# Tuning a nanobody against an acylphosphatase

Target, an alphaproteobacterial acylphosphatase: MPETAIHVYIEGRVQGVWFRGWTQKQAVKLGLSGWVRNLSDGRVEAVFAGEPAKVDTMLSLCRKGPPLARVDNITTSETDAPAGAGFETRPTT

Starting nanobody: QVQLVESGGGLVQAGGSLRLSCAASESISSLKHMGWFRQAPGPEREFVATIDADGVMTYYRNSVKGRFTISRDNAKNTVYLQMNNMKPEDTAVYYCAASTRSFLLYRYPYYYWGQGTQVTVSS

Co-folded model of the target and the binder:
């Protein structure tokens, strides 16, 4: 099966609402690798890699996000698969 | 039957900008996924950008990310492609495309296509 890797910027009320922890939990359930982090400009950034249908499901979940989030825009693009297995939370940059 | 008509193509200098428009013959709120594709001589037609029904989810080919922005105005039945910092390799015929299927179809076939608008980037 071809694997896909998608880079994501998420905008809205997305920091301070447990977005990173929620994202890691959902990605692990879907068997995806990649990472999530906050950006200093208020956005959340992530890479989701794995089976295309599972990546699509993850993106659909991100439209809502965790309960306290308000997601206004999600900008996506293709990217290289991240090194390593699993899904990590990265430091804010 | 949906008809899509592109406009806004033309000649631009490298580093310049163009804005393409795609007018739909029917309300685009029934068109779930819309996008832009391009075809240059030689290479196959390639995906450029897509946008879902409410405009929340966008997807870009990596070579245009950060330079191109897709948007939609459902009240005007129009989808746009703002192309900034253009390069000679962006030269192509640009096609607007649409599907009545949901946002998860950004990888699936588009059923409606425009006639195309030529974009030429000179060095």
């Amino acid at each position: 099966m071809p694997e896909t890797a998608i880079h994501v910027y998420i905008e809205g009320r997305v920091q301070g609402v447990w977005f990173r922890g929620w994202t890691q939990k959902q990605a692990v359930k879907l068997g995806l690798s990649g990472w999530v982090r906050n950006l200093s400009d208020g956005r959340v950034e992530a890479v989701f890699a794995g089976e295309p249908a599972k990546v699509d499901t993850m993106l659909s979940l991100c439209r809502k996000g965790p309960p306290l989030a308000r997601v206004d825009n999600i900008t996506t693009s293709e990217t290289d698969a991240p090194a390593g297995a699993g899904f990590e939370t990265r430091p804010t940059t | 039957q949906v008809q899509l008509v592109e406009s806004g193509g033309g000649l631009v200098q490298a580093g310049g900008s163009l804005r393409l428009s795609c007018a739909a013959s029917e309300s685009i709120s029934s068109l779930k996924h819309m996008g832009w594709f391009r075809q240059a001589p030689g290479p196959e037609r390639e995906f450029v950008a897509t946008i879902d029904a409410d405009g929340v989810m966008t997807y870009y080919r990596n070579s245009v990310k950060g330079r191109f922005t897709i948007s939609r105005d459902n009240a005007k039945n129009t989808v746009y492609l703002q192309m900034n910092n253009m390069k000679p390799e962006d030269t192509a015929v640009y096609y607007c495309a649409a599907s009545t299927r949901s946002f998860l179809l950004y990888r699936y076939p588009y059923y409606y296509w425009g006639q195309g608008t030529q974009v030429t980037v000179s060095s």

The site spans a target helix carrying D56, L59 and R63 and a β-strand running through N73 to S77. The binder's CDR2 and adjoining framework pair with that strand, backbone to backbone, through V56, T58 and Y60. Binder D52 and D54 form salt bridges with target R63, while L104 of CDR3 rests on target D56.

All structures and binding changes here are computed, with nothing measured in the lab. Numbering is sequential along each chain, not by an antibody scheme. Each step alters the baseline, the best design so far, and substitutions always refer to the binder.

## Step 1: V56F, T58S, L104M, R107I

Following these four substitutions, the binder is predicted to hold the target less tightly. F56 leaves target N73 for R63, V71, D72 and I74, M104 shifts from target D56 to L59, and I107 settles against P52. S58 keeps the strand pairing but loses threonine's side-chain hydrogen bond to the target I74 backbone. That loss may matter, though it cannot be separated from the other changes.

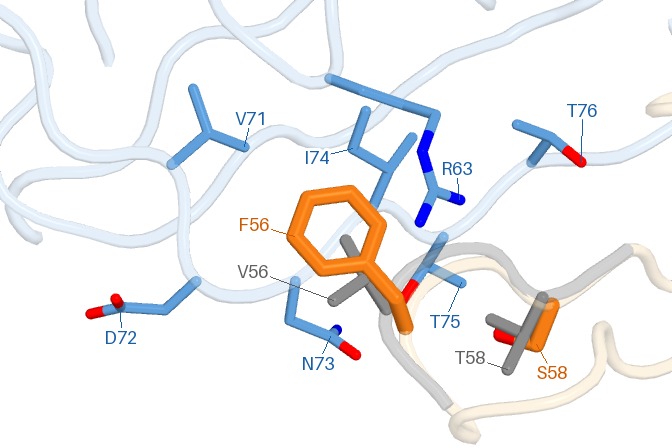
V56F and T58S beside target R63 and V71 to T76, with old side chains gray, new ones orange and target residues blue. These views use one predicted model apiece and draw its polar contacts as dashes; some don't hold up in repeat predictions, and the text doesn't count them.

## Step 2: D52R, T58I, Y59L, R107H

With this set, predicted binding suffers badly. No reliable complex emerges, so only the old contacts can guide us. R52 puts a positive charge where aspartate paired with target R63, I58 removes the hydroxyl that bonded to the strand, and L59 replaces a ring lying on target I6, T76 and S77. Any of these could contribute.

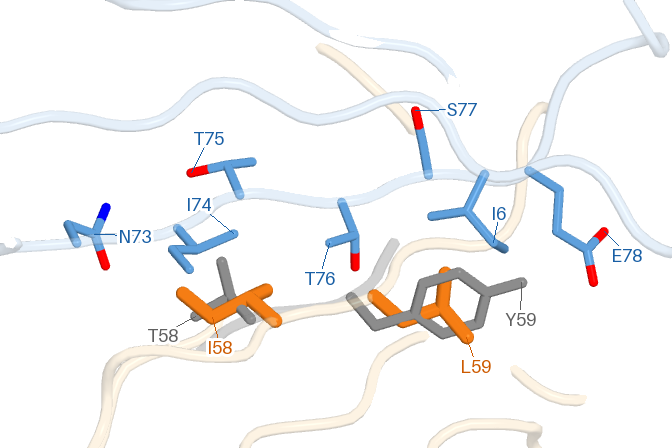
Y59L and T58I with target I6 and N73 to E78.

## Step 3: A53G

Adding A53G is expected to make no real difference to binding. Neither alanine nor glycine keeps steady contact with the target, so the methyl group seems dispensable. The baseline stays.

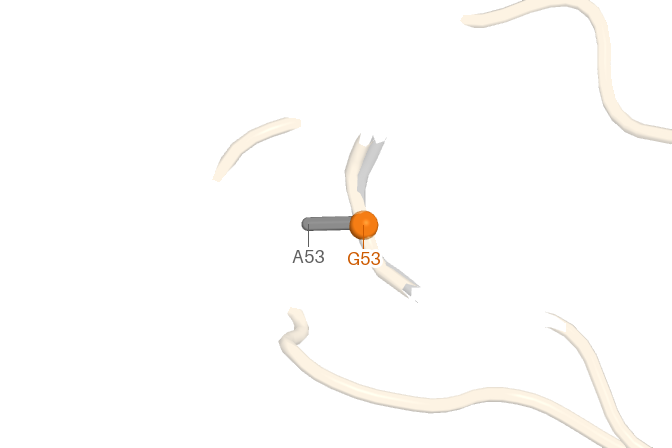
A53G, with no target residue near enough to draw.

## Step 4: D54E, G55L, Y59H, L104Y

I'd call this combination a predicted loss for binding. E54 preserves the salt bridge to target R63, and L55 only grazes D72 and N73. H59 gives up target I6 but hydrogen-bonds to T76, while Y104 moves from target D56 to S60 and R63, bonding to the arginine. Binder T58 also loses its side-chain bond to target I74, so the new polar contacts may not repay those given up.

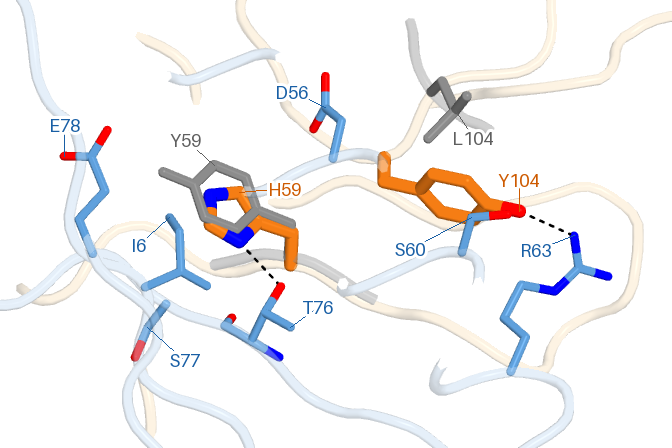
Y59H and L104Y with target I6, D56, S60, R63 and T76 to E78.

## Step 5: G55E, T58V, R107Y

This variant is modelled as a much poorer binder than the baseline, with no dependable placement on the target. Binder G55 and R107 only brushed the target, whereas T58 was central to the strand pairing. Valine has threonine's shape without its hydroxyl, making it a suspect, although replacing glycine could also strain the CDR2 turn.

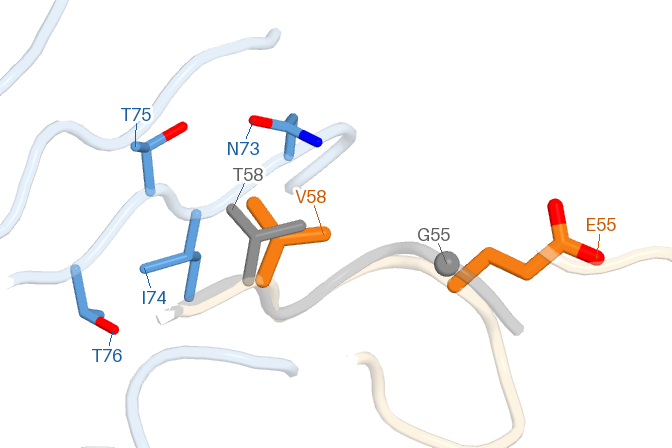
T58V and G55E beside target N73 to T76.

## Step 6: V56I, Y59L, R107Q

After these substitutions, the binder is expected to bind more weakly. I56 reproduces valine's contacts, and Q107 only skims target D56. Binder L59 still lies on target T76 and S77 but no longer reaches I6. That shortened reach is a plausible cost, despite new framework contacts from F47 and Y60 to target E78.

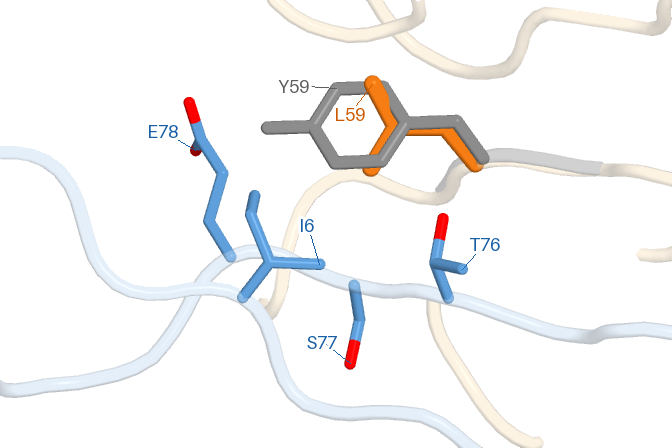
Y59L with target I6, T76, S77 and E78.

## Step 7: D54L, T58V, Y59R, F103L

As for this group, computed binding falls sharply. L54 cannot form the salt bridge with target R63. V58 keeps the backbone pairing and touches target T75, but lacks the hydroxyl bond to I74. R59 trades target I6 and S77 for a salt bridge with E78, and L103 has no steady contact. I suspect the polar losses at binder 54 and 58, though neither is isolated.

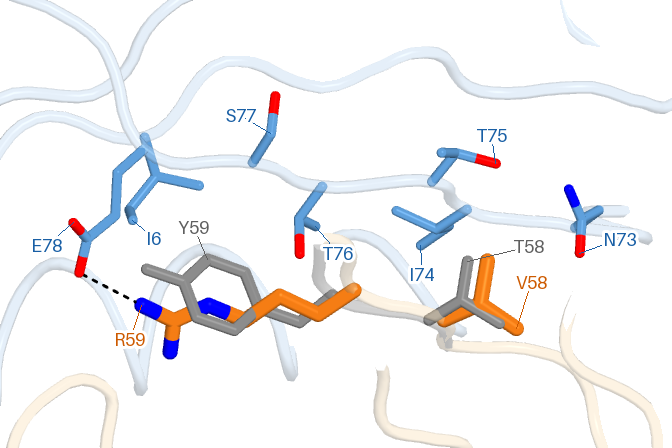
T58V and Y59R with target I6 and N73 to E78.

## Step 8: Y59N, F103D, Y106E

Introducing these three should weaken binding, according to the model. N59 hydrogen-bonds to target T76 but abandons I6 and S77. D103 finds no partner, and E106, replacing a tyrosine with no steady contact, comes close to target E78. Reduced packing and repulsion between like charges are both reasonable explanations.

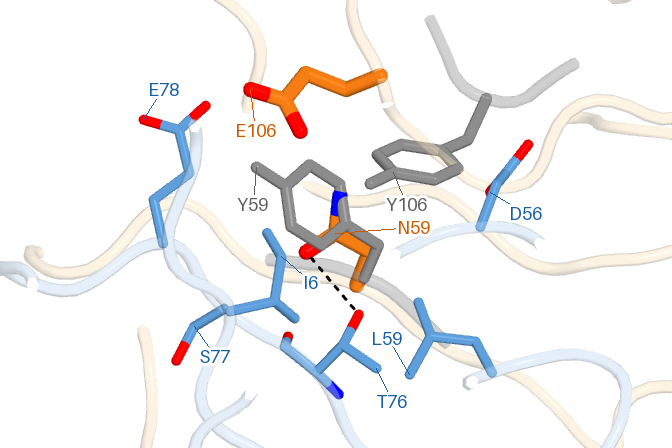
Y59N and Y106E with target I6, D56, L59 and T76 to E78.

## Step 9: F103Y

I'd rate F103Y as neutral for predicted binding. The phenylalanine only brushed target S60, and the tyrosine has no lasting contact. Nearby, binder L105 comes to rest on target D56 without evident benefit, and the starting design remains the baseline.

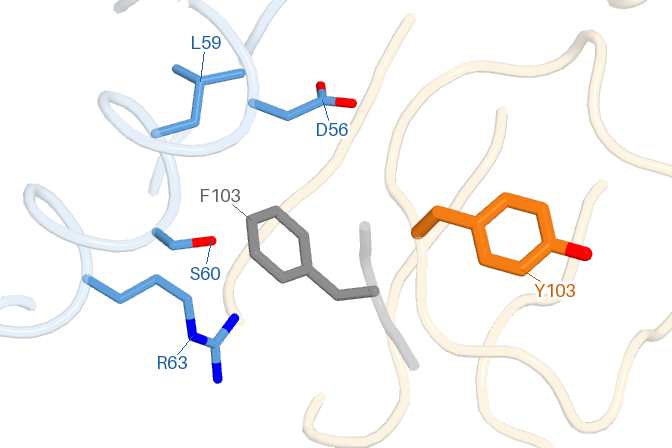
F103Y with target D56, L59, S60 and R63.

## Step 10: G55D, T58I, L104F, R107G

Against the baseline, this variant is a far worse binder in the prediction, and no convincing complex forms. It removes the glycine beside target N73 and enlarges the side chain that rested on target D56. It also replaces binder T58 with a hydrophobic residue, a feature of every large drop so far, though always in company.

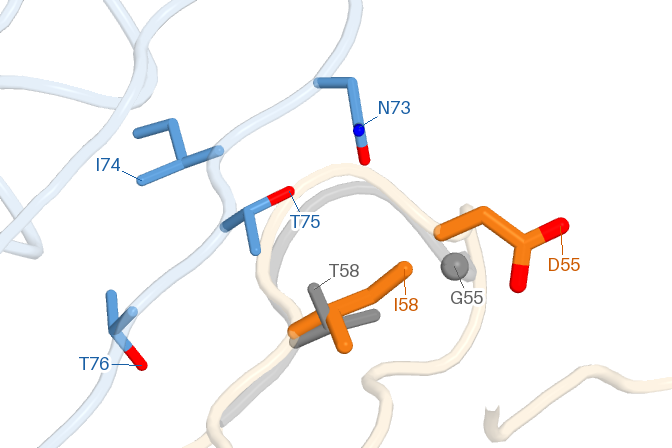
T58I and G55D beside target N73 to T76.

## Step 11: V56P

Following V56P, the binder is predicted to bind much less tightly. Proline retains the contact with target N73 and the backbone bond to I74, and now touches R63. However, binder D54 loses its salt bridge to that arginine. I infer that the rigid ring disturbs the CDR2 turn, a cost that binder R107's new contact with target P52 does not offset.

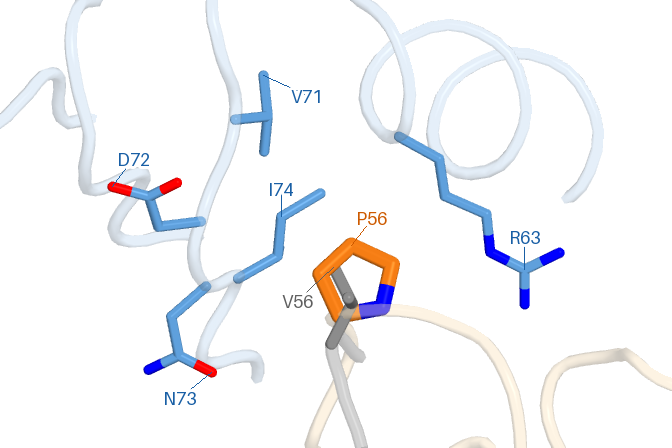
V56P with target R63 and V71 to I74.

## Step 12: M57I, L104I, L105V, Y106T

With these substitutions, predicted binding improves, and they are carried into a new baseline. I57 keeps methionine's contacts with target L59, R63 and I74. The larger change is in CDR3, where positions 105 and 106 had no steady contact. The backbones of I104, V105 and T106 now hydrogen-bond to target D56, as does the T106 hydroxyl, and T106 also bonds to the target P52 backbone. I104 adds packing on target L59, and V105 on P52 and V55.

Compact side chains probably let the loop close around the aspartate, whose carboxylate suits backbone NH donors. Meanwhile, binder Y60 and N62 gain bonds to target E78, and K65 loses its bond to S77. No single substitution can take the credit.

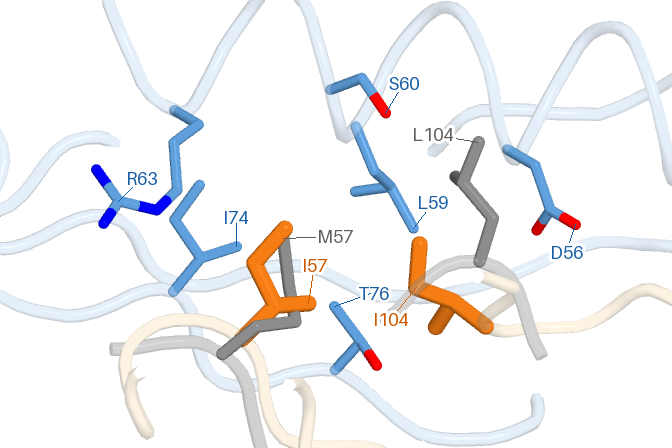
M57I and L104I with target D56, L59, S60, R63, I74 and T76.

## Step 13: Y59W

Adding Y59W is expected to make binding much weaker. Tryptophan touches the same target residues as tyrosine: I6, T76, S77 and E78. Around it, binder Y60 loses its backbone bond to E78, N62 and K65 rearrange their bonds, and V105 leaves target P52. The larger ring may nudge the binder out of position, but the contacts do not fully explain so large a drop.

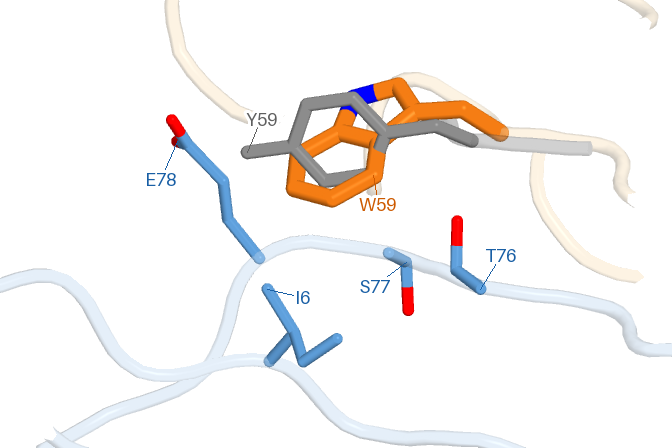
Y59W with target I6, T76, S77 and E78.

## Step 14: D52N, V56I, Y110F

I'd call this trio a predicted gain, and it becomes the baseline. I56 keeps target N73 and the backbone bond to I74 while extending to D72 and R63, as binder I57 lets go of R63. Binder D52 was by now only grazing that arginine, so little seems lost by neutralizing it. Neither N52 nor F110 holds a steady contact. The extra packing of I56 is a tempting explanation, but it is not isolated and did not appear in step 6.

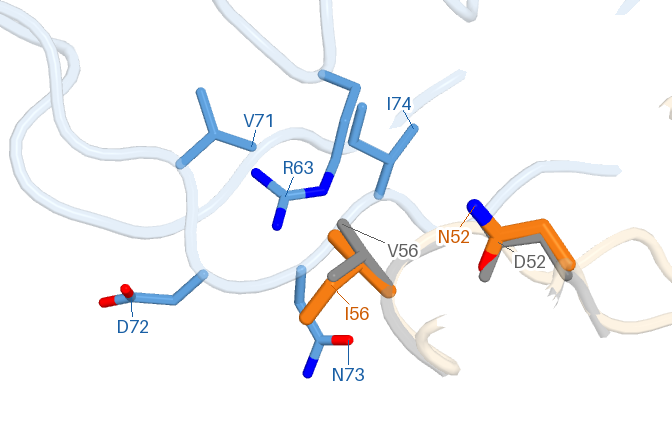
V56I and D52N with target R63 and V71 to I74.

## Step 15: I57R, I104Y, T106I

This variant comes out as a far poorer binder in the model, which cannot place it reliably. R57 puts a charge where isoleucine lay on hydrophobic target L59 and I74. Y104 adds bulk beside target D56, and I106 removes the hydroxyl that bonded to it. Each could plausibly disrupt the fit.

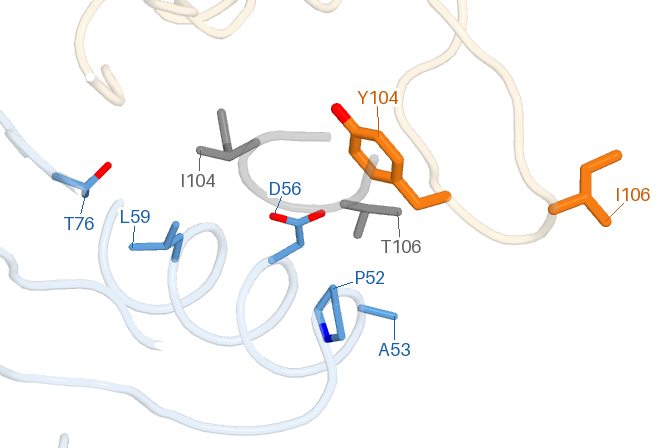
I104Y and T106I laid onto the earlier design's pose, with target P52, A53, D56, L59 and T76.

## Step 16: Y59K

After Y59K, the binder is expected to bind about as tightly as the baseline, which stays. Lysine gives up packing on target I6, T76 and S77 and forms a salt bridge with E78. Binder Y60 loses its backbone bond to E78, and T106 its bond to target P52. The charge pair appears to compensate, so an aromatic ring is not essential here.

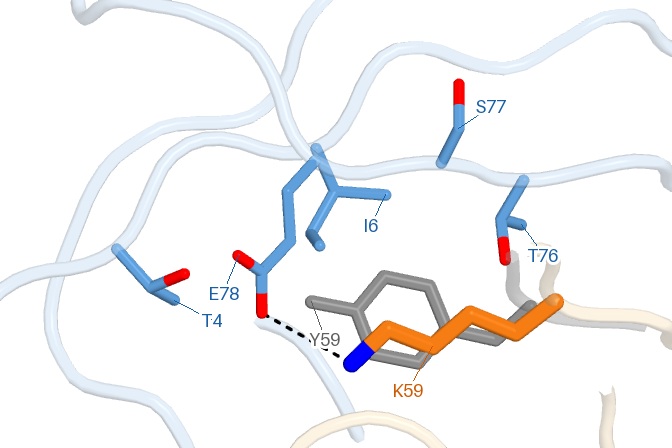
Y59K with target T4, I6, T76, S77 and E78.

## Step 17: I104S

On I104S, the prediction is that binding improves, and serine is carried forward. Isoleucine lay against target L59 and bonded to D56 through its backbone, whereas serine gives up that packing and bonds to D56 through its side chain. A small donor seems to suit the carboxylate better than a hydrophobic group. The gain comes even though binder Y59 and Y60 lose their contacts with target E78.

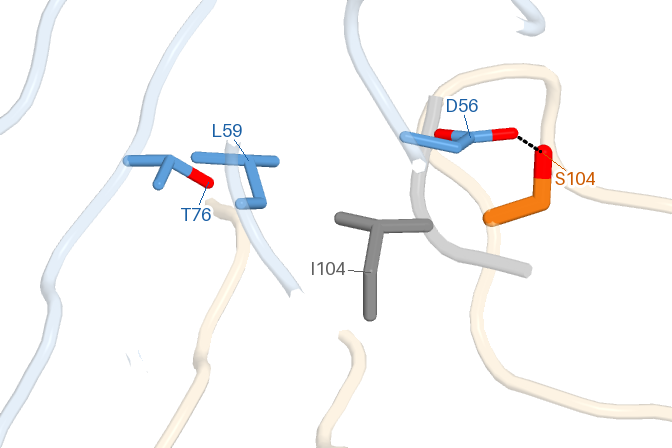
I104S with target D56, L59 and T76.

## Step 18: F103R

Introducing F103R should loosen binding, by the model's estimate. Phenylalanine only grazed target L59, and arginine has no steady partner, but binder V105 loses its packing on target I6. Since tyrosine was tolerated earlier, a ring here may help shape CDR3.

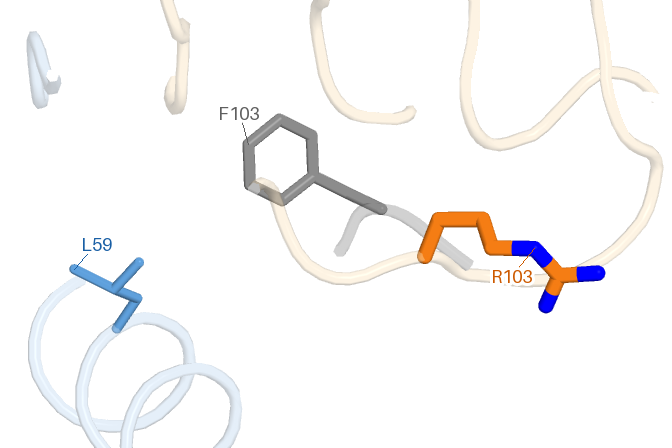
F103R beside target L59.

## Step 19: T100R, F103R, R107L

I'd count these substitutions as a predicted setback. None of the new side chains holds a steady target contact, and the old ones scarcely touched it, so the contacts offer no explanation. F103R was unfavorable alone and may account for the result.

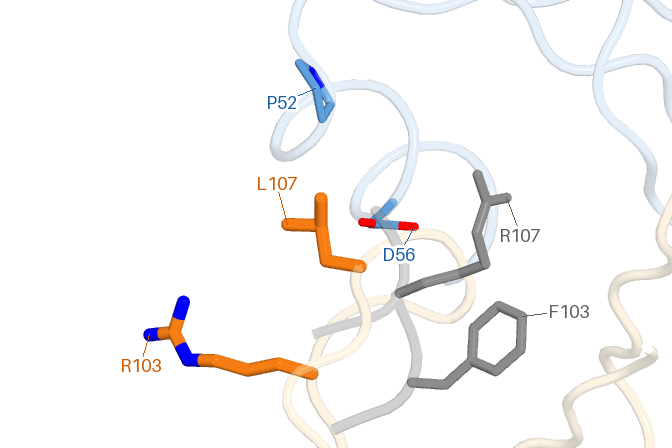
F103R and R107L with target P52 and D56, the old binder laid onto the new pose.

## What this target wants

The best design is that of step 17, carrying D52N, V56I, M57I, L104S, L105V, Y106T and Y110F. Its interface is confidently modelled, and it is predicted to bind far better than the start.

Final nanobody: QVQLVESGGGLVQAGGSLRLSCAASESISSLKHMGWFRQAPGPEREFVATINADGIITYYRNSVKGRFTISRDNAKNTVYLQMNNMKPEDTAVYYCAASTRSFSVTRYPFYYWGQGTQVTVSS

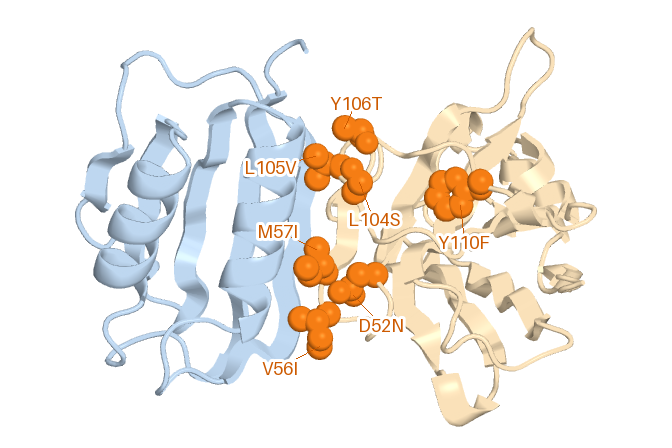
The final complex, with target pale blue, binder pale orange and side chains that differ from the start as orange spheres.

The predictions favor pairing the backbone of binder 56, 58 and 60 with target I74 and T76. Threonine suits 58, where its hydroxyl also bonds to the strand. Around this core, they favor an acid at binder 54 for target R63, isoleucine at 56 against R63, D72 and N73, and a hydrophobic residue at 57 on target L59 and I74. Binder 59 takes tyrosine against target I6, T76 and S77, or lysine paired with E78. Framework N62 and K65 add bonds to target E78 and S77.

In CDR3, the predictions favor compact residues around target D56: serine at 104 to donate a hydrogen bond, valine at 105 to offer its backbone while packing on target I6, and threonine at 106 against target P52.

The clearest substitutions to avoid are proline at binder 56, tryptophan at 59 and arginine at 103, each unfavorable alone. Hydrophobic replacements for T58, aromatic bulk at 104 and losing the acid at 54 also look unfavorable, though that evidence comes from combined changes.